# A minibinder against a flavodoxin-like domain

The starting design was a helical minibinder of 64 residues, set against a flavodoxin-like domain-containing protein from Microbacteriaceae.

Target: MNGYTSSQRVLVVYESMFGATRQIAEAIATGMGDAVAARVVAIGDLGETGVDDDIVIVGAPTHAHGLSRPESRTEAARWALHDRQHLHLEPASGGGIREWLKSQPTWIIRHAAFDTRADMPRIFTGSAAVAIDRRLTKLGSRAIDEPHSFLVDKSSQLLPNEADDARAWGASLAARLGTRV

Starting design: MDFDSDDSRALFRYTLAFYAAMRAWFGPNSPLLTRAERESIEEASSEEDAARRLYEYMDRLLIV

Predicted structure:
């Protein structure tokens, strides 16, 4: 008879313009498996109440070397409206991850960060995940792993194997949680 | 009015490499700059100012 406690609770919260970041968030949670109790939430659906999850994984698309801004989110909507590369804007309400982090979610004490970005050298795209990691660390949270990027093509579709890599990273994160690192 | 020449050369080289990457990404026939943006670059007060403007205009196009 086992007296083990329940699994650690994990929140995967994300912002997504055209779906790639959502797909990565879902793949990470799938990769974590039954080792943890993971849930995936779009930032606009998170609500105002505090979160009691043990670990928060935060993801966002990379816009202009960092986190999206109102101007870049408006531009994304214009791209979808004009059927550019058959883009379909994800449902959203409220602001993005940038605004959420500005609200100083100090209840987050352990985190991991990920992003999506164009398939070109990071020196040209920047990384929203690096921005997320820096901001959460400044608020007092400790990272579980280094920031991770996942690449999209010109149509904002994930490159082959990116979802597989995200699942593998999710399994790696779950293993790290089991060792209390 | 001399700026650090190493920083200016680095900005210039970076901006040219970024322009080449953006051209490859968007293709030869897609305009990367509006007419107003091209005119703004032509009116820049220095090569460093021109490179900075070009960088800023291109950077806004990287949305995923």
């Amino acid at each position: 008879m086992n007296g083990y406690t329940s699994s650690q609770r994990v929140l995967v919260v994300y912002e997504s313009m055209f779906g790639a970041t959502r797909q990565i968030a879902e793949a990470i949670a799938t990769g974590m498996g039954d080792a943890v109790a993971a849930r995936v939430v779009a930032i606009g659906d998170l609500g105002e109440t505090g979160v009691d999850d043990d670990i928060v994984i935060v993801g966002a698309p990379t816009h202009a070397h960092g986190l999206s801004r109102p101007e870049s989110r408006t531009e994304a909507a214009r791209w979808a409206l004009h059927d550019r590369q058959h883009l379909h804007l994800e449902p959203a309400s409220g602001g993005g991850i940038r605004e959420w982090l500005k609200s100083q979610p100090t209840w987050i004490i352990r985190h991991a960060a990920f992003d999506t970005r164009a398939d070109m050298p990071r020196i040209f795209t920047g990384s929203a995940a690096v921005a997320i990691d820096r901001r959460l660390t400044k608020l007092g949270s400790r990272a579980i792993d280094e920031p991770h990027s996942f690449l999209v093509d010109k149509s904002s579709q994930l490159l082959p194997n990116e979802a597989d890599d995200a699942r593998a990273w999710g399994a790696s994160l779950a293993a790290r949680l089991g060792t209390r690192v | 009015m001399d700026f650090d020449s190493d920083d200016s050369r680095a900005l210039f080289r970076y901006t040219l490499a970024f322009y080449a990457a953006m051209r490859a990404w968007f293709g030869p026939n897609s305009p990367l700059l509006t007419r107003a943006e091209r005119e703004s670059i032509e009116e820049a007060s220095s090569e460093e100012d021109a490179a900075r403007r070009l960088y800023e205009y291109m950077d806004r196009l990287l949305i995923v």

All structures, and the effect of each change on binding, were computed rather than measured.

On the binder's first helix, Tyr14, Ala17, Phe18 and Ala21 gathered around target Phe124, while Trp25 lay against target Ala118, Asp119, Met120, Asp153 and Lys154. From the third helix, Tyr55 and Asp59 hydrogen-bonded to target His65. The C-terminal tail, Leu62 to Val64, combined side-chain packing with backbone hydrogen bonds to target His63 and Ala64. Each round altered the best design so far, called the parent.

## The tail and the first helix

In round 1, applying Y55M+V64L made predicted binding fall steeply. In the parent, Tyr55 had bonded to target His65, and Val64 had nestled among target Pro61, Thr116, Arg117, Ala118 and Val152. The variant could not be placed reliably on the target, so its contacts offered no explanation, and neither change could be blamed alone.

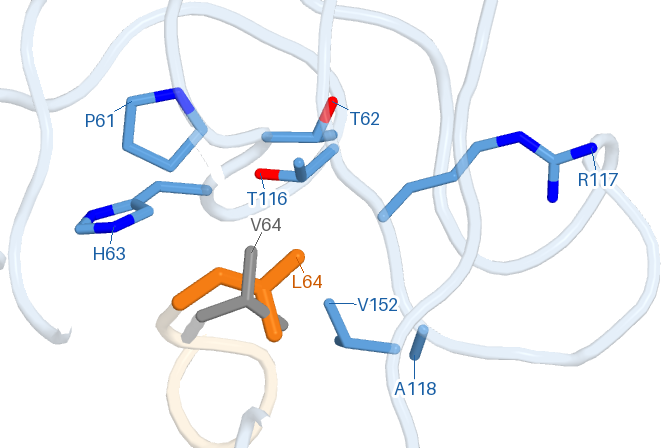
V64L, with the old side chain gray, the new one orange, and target residues including Pro61, Thr116 and Val152 blue. Throughout, dashed lines are the polar contacts of just the one model drawn; a bond that most other predictions lack is treated as absent in the text.

Compared with the parent, the binder carrying W25F in round 2 showed a gain in predicted affinity. Phenylalanine kept the same target neighbours, and binder Ala21 and Met22 now reached target Met120, although Tyr55 stopped resting against target His65. The smaller ring may have let the helix settle closer to the methionine. This design became the parent.

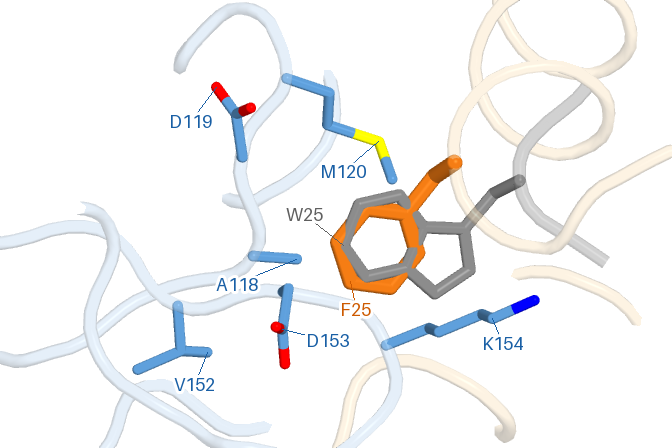
W25F beside target Ala118, Met120 and Lys154.

The sequence containing F18W, in round 3, was predicted to bind more loosely. Tryptophan stayed against target Phe124 and added a hydrogen bond to its backbone, but binder Ala21 and Leu62 both lost target Met120. The bulkier ring perhaps cost more in neighbouring packing than its bond repaid.

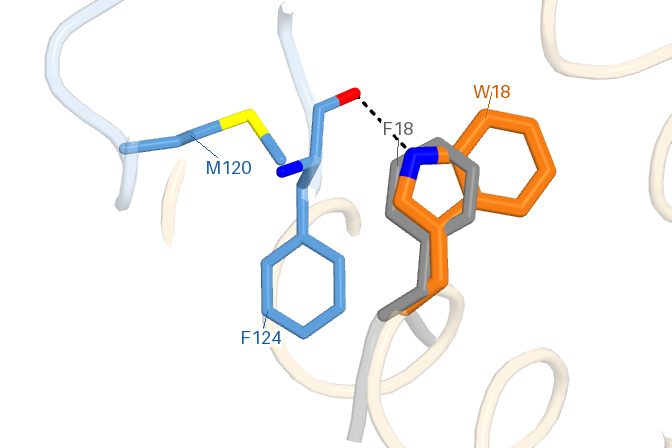
F18W beside target Met120 and Phe124.

When I63Q+V64S was applied in round 4, computed binding dropped sharply. Ile63 had lain against a partly aromatic patch that included the target's Phe18, Ala76 and Trp79. No dependable bound arrangement emerged for the variant. Polar side chains plausibly suited the tail's sites poorly, though their separate effects were unknown.

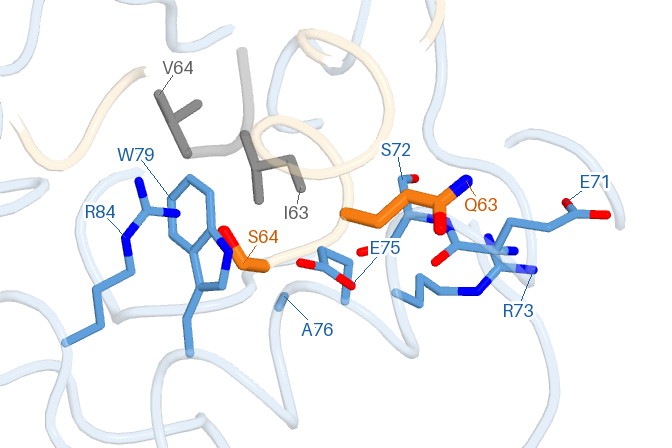
I63Q+V64S laid onto the parent's pose, near target Ser72, Glu75, Ala76 and Trp79.

Relative to the parent, the binder carrying F18M in round 5 showed essentially no change in predicted affinity. Methionine, flexible and nonpolar, maintained the contact with target Phe124, while binder Ala21 lost target Met120. The change was not carried forward.

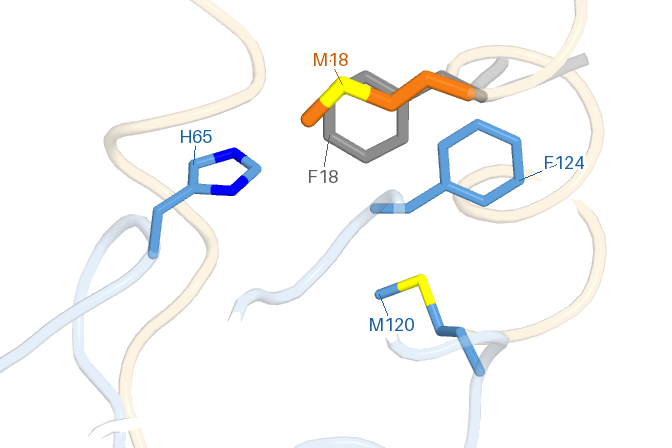
F18M with target His65, Met120 and Phe124.

In round 6, the sequence containing E39R+V64P was predicted to bind far more loosely. Binder position 39 had no lasting contact before or after. Proline kept most of valine's neighbours but, lacking an amide hydrogen, could not donate a backbone hydrogen bond. The tail's bonds to target His63 and Ala64 disappeared, making proline the likelier cause, although it was not tested alone.

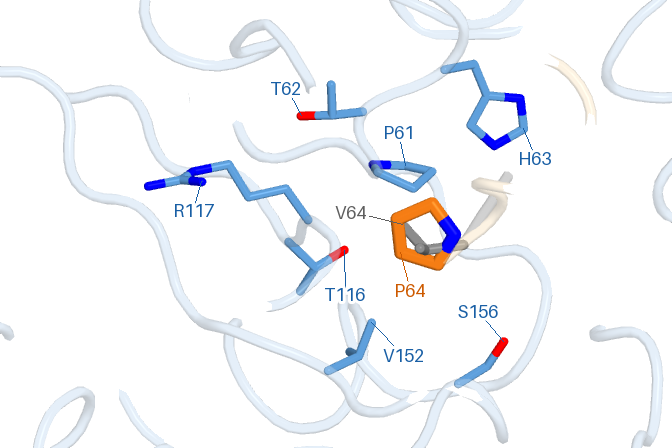
V64P among target Pro61, His63, Thr116 and Val152.

## The third helix and the adjoining tail

With Y55N+D59E applied in round 7, predicted binding went up. Asn55 gave up tyrosine's hydrogen bond to target His65, while position 59 shifted its packing from target Ala64 to His65. The longer glutamate may have met the histidine more comfortably with the tyrosine gone, but the credit belonged to the pair. Both changes joined W25F in the new parent.

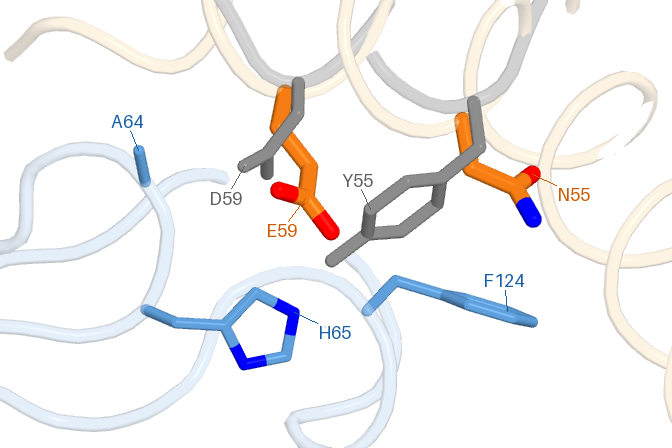
Y55N+D59E near target Ala64 and His65.

Against this parent, the binder carrying I63P in round 8 lost predicted affinity. Residue 63 left the patch around target Trp79 for Ala118, Val152 and Ser156, and binder Leu62 lost its backbone bond to target Ala64. Proline's constrained backbone apparently rerouted the tail.

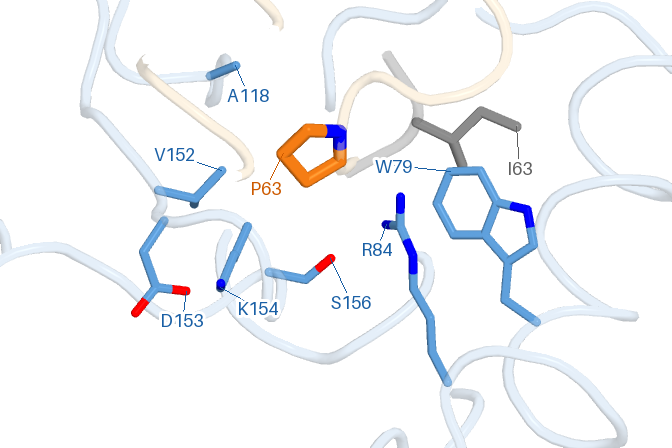
I63P with target Trp79, Ala118, Val152 and Ser156.

## Around target Phe124 and the tail's sites

The sequence containing M1E+Y14R, in round 9, was predicted to bind much more loosely. Neither residue at binder position 1 engaged the target steadily. Arg14 hydrogen-bonded to the backbone of target Ile123 but gave up tyrosine's packing against Ile123 and Phe124. A charged group probably suited these nonpolar residues poorly, though M1E could also have contributed.

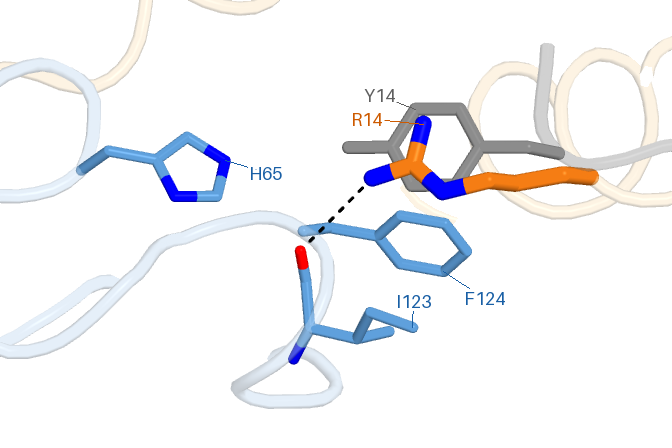
Y14R beside target Ile123 and Phe124.

When F18M was applied again in round 10, now alongside Asn55 and Glu59, computed binding went down. As before, methionine touched target Phe124 and binder Ala21 lost target Met120, so the contacts did not explain the different outcome. A change tolerated in one parent was not necessarily tolerated in another.

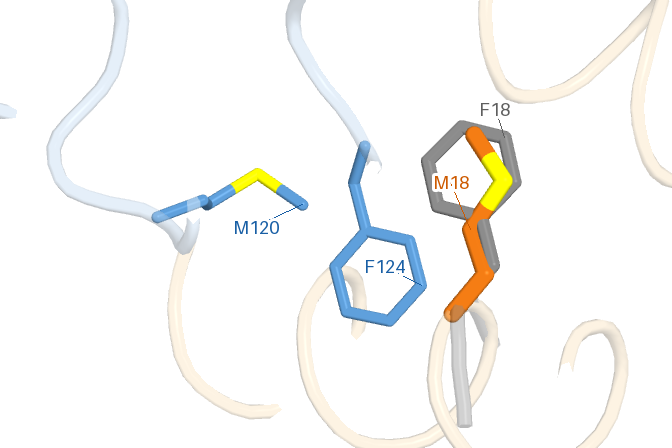
F18M beside target Met120 and Phe124.

Compared with the parent, the binder carrying L62F in round 11 showed a large loss of predicted affinity. The ring retained target Met120 and Thr125 and added Ala118 and Phe124, yet the tail's backbone bonds to target His63 and Ala64 were lost. Accommodating the ring seemingly pulled the main chain out of register.

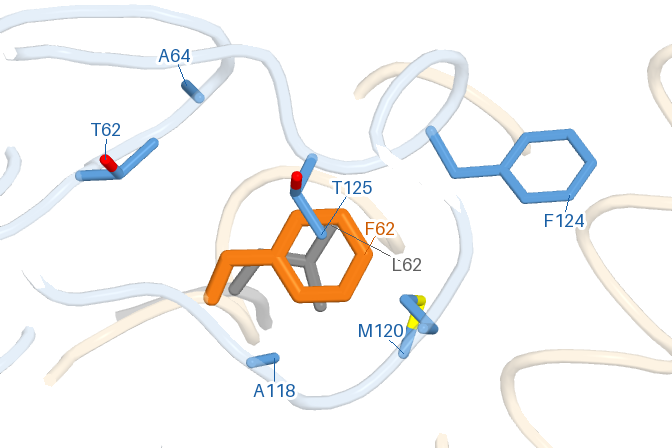
L62F among target Ala64, Met120, Phe124 and Thr125.

In round 12, the sequence containing V64W bound more loosely in the prediction. Tryptophan reached target Phe18, Trp79 and Leu87, and its backbone bonded to target Thr62 and Thr116 instead of His63. Meanwhile, binder Ile63 lost target Ser72 and Glu75. The wider reach appeared to come at the expense of the tail's original fit.

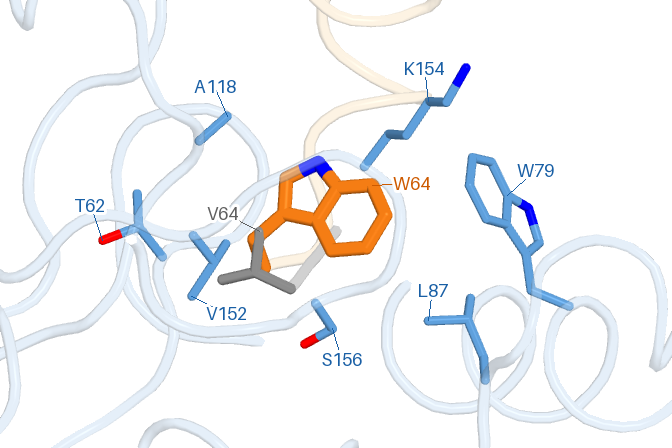
V64W among target Thr62, Trp79, Leu87 and Val152.

## The first helix, from target Ile123 to Lys154

Applying F25A+F26V in round 13 sent predicted binding far down. Ala25 only grazed target Met120 and Lys154, and Val26 lost phenylalanine's faint contact with that lysine. Binder Glu59 also left target His65, and Leu62 lost its backbone bond. Removing the ring at position 25 was the more plausible cause, though the pairing left this open.

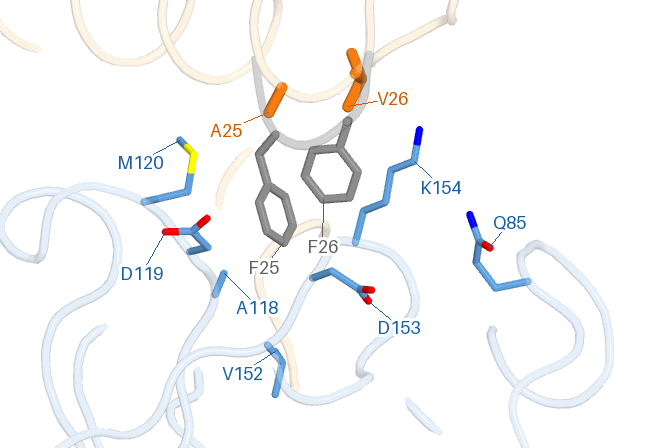
F25A+F26V near target Asp119, Met120 and Lys154.

Relative to the parent, the binder carrying Y14Q in round 14 showed lower computed affinity. Tyrosine had covered target Ile123 and Phe124, whereas glutamine merely brushed Phe124. Together with the arginine variant, this suggested that the site favored a broad aromatic face over a flexible polar chain.

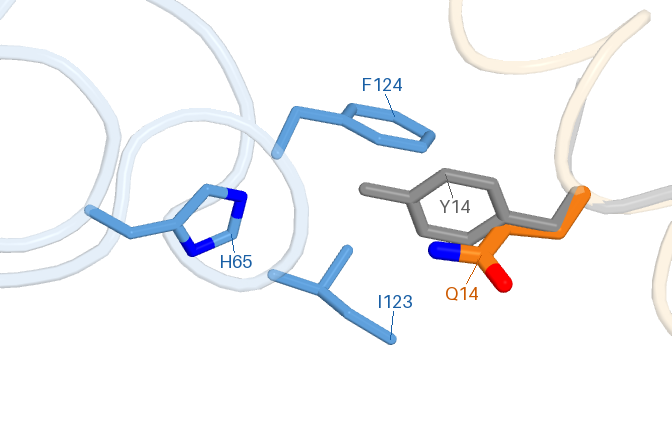
Y14Q with target His65, Ile123 and Phe124.

The sequence containing A17S+F26A, in round 15, was predicted to hold the target less tightly. Ser17 still met target Phe124, and the Ala26 backbone bonded to target Lys154. Elsewhere, binder Ala21 lost target Met120, Glu59 lost target His65, and Leu62 lost its backbone bond. The binder may have shifted as a whole, through either change or both.

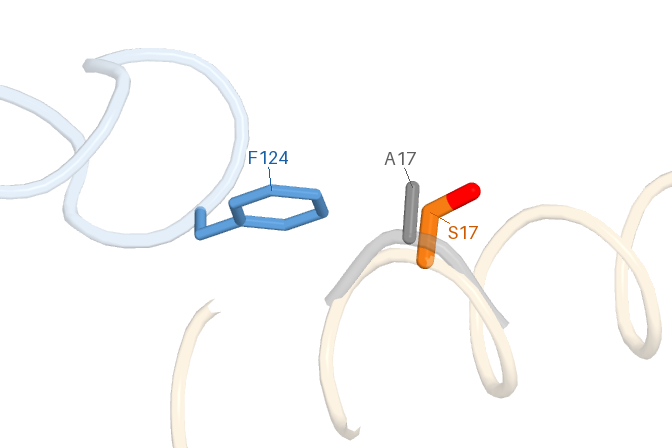
A17S beside target Phe124.

When F25I was applied in round 16, modelled binding fell sharply. Of the ring's target neighbours, isoleucine retained only Met120, and the tail's bonds to target His63 and Ala64 vanished. Hydrophobicity alone seemed insufficient: a short, branched side chain apparently could not span the surface that phenylalanine and tryptophan had covered.

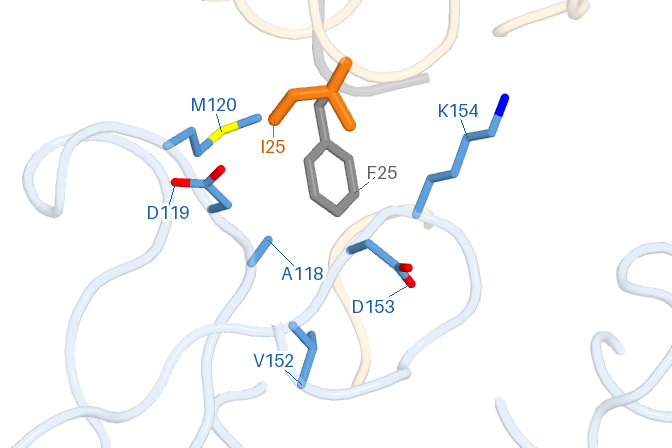
F25I with target Ala118, Met120, Asp153 and Lys154.

Compared with the parent, the binder carrying F18V+F26L in round 17 showed a large drop in predicted affinity. Val18 still touched target Phe124, the Leu26 backbone bonded to target Lys154, and binder Arg60 gained a salt bridge to target Glu75. However, Tyr14 lost target Ile123, Ala21 lost target Met120, and Leu62 lost its backbone bond. The new polar contacts apparently did not offset these losses, which could not be assigned to either change.

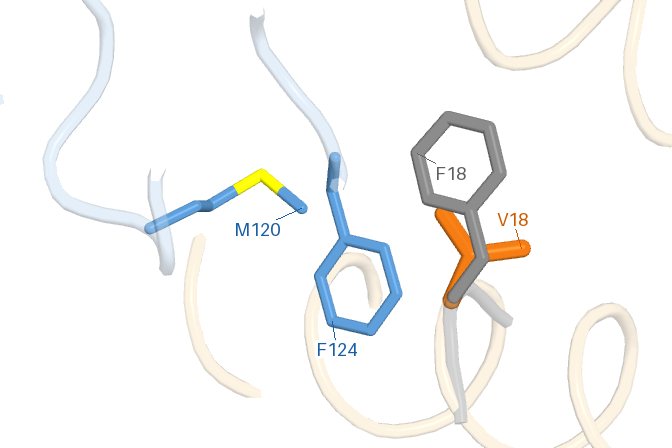
F18V beside target Met120 and Phe124.

## The interface as a whole

The best design was that of round 7, carrying W25F+Y55N+D59E. It was predicted to bind far better than the starting design, and its interface was modelled with confidence.

Final design: MDFDSDDSRALFRYTLAFYAAMRAFFGPNSPLLTRAERESIEEASSEEDAARRLNEYMERLLIV

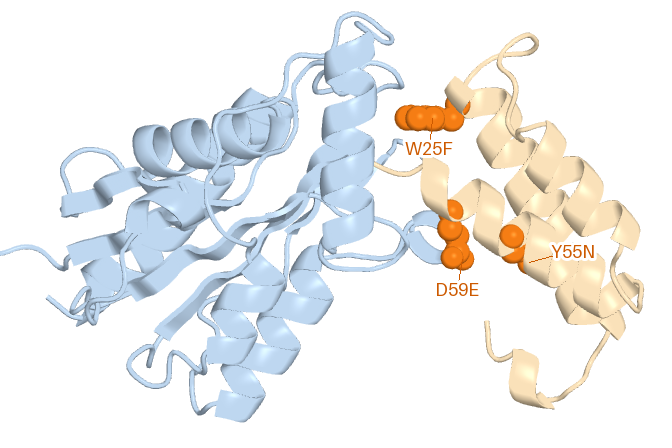
The final complex, with the target pale blue, the binder pale orange, and the side chains of W25F+Y55N+D59E as orange spheres.

The predictions favored a nonpolar helical face over target Met120, Ile123 and Phe124, formed by aromatic Tyr14 and Phe18, small Ala17 and Ala21, and Met22. At binder position 25 they favored a modest aromatic ring, with phenylalanine ahead of tryptophan and far ahead of isoleucine. Near target His65, they preferred Asn55 and Glu59 as a pair.

In the tail, they favored aliphatic Leu62, Ile63 and Val64, with the backbone bonded to target His63 and Ala64. Proline or aromatic bulk there fared poorly, as did a polar pair at positions 63 and 64, flexible polar residues at 14, and tryptophan at 18. Added contacts were generally a poor trade when they displaced the tail's backbone bonds or the packing around target Met120.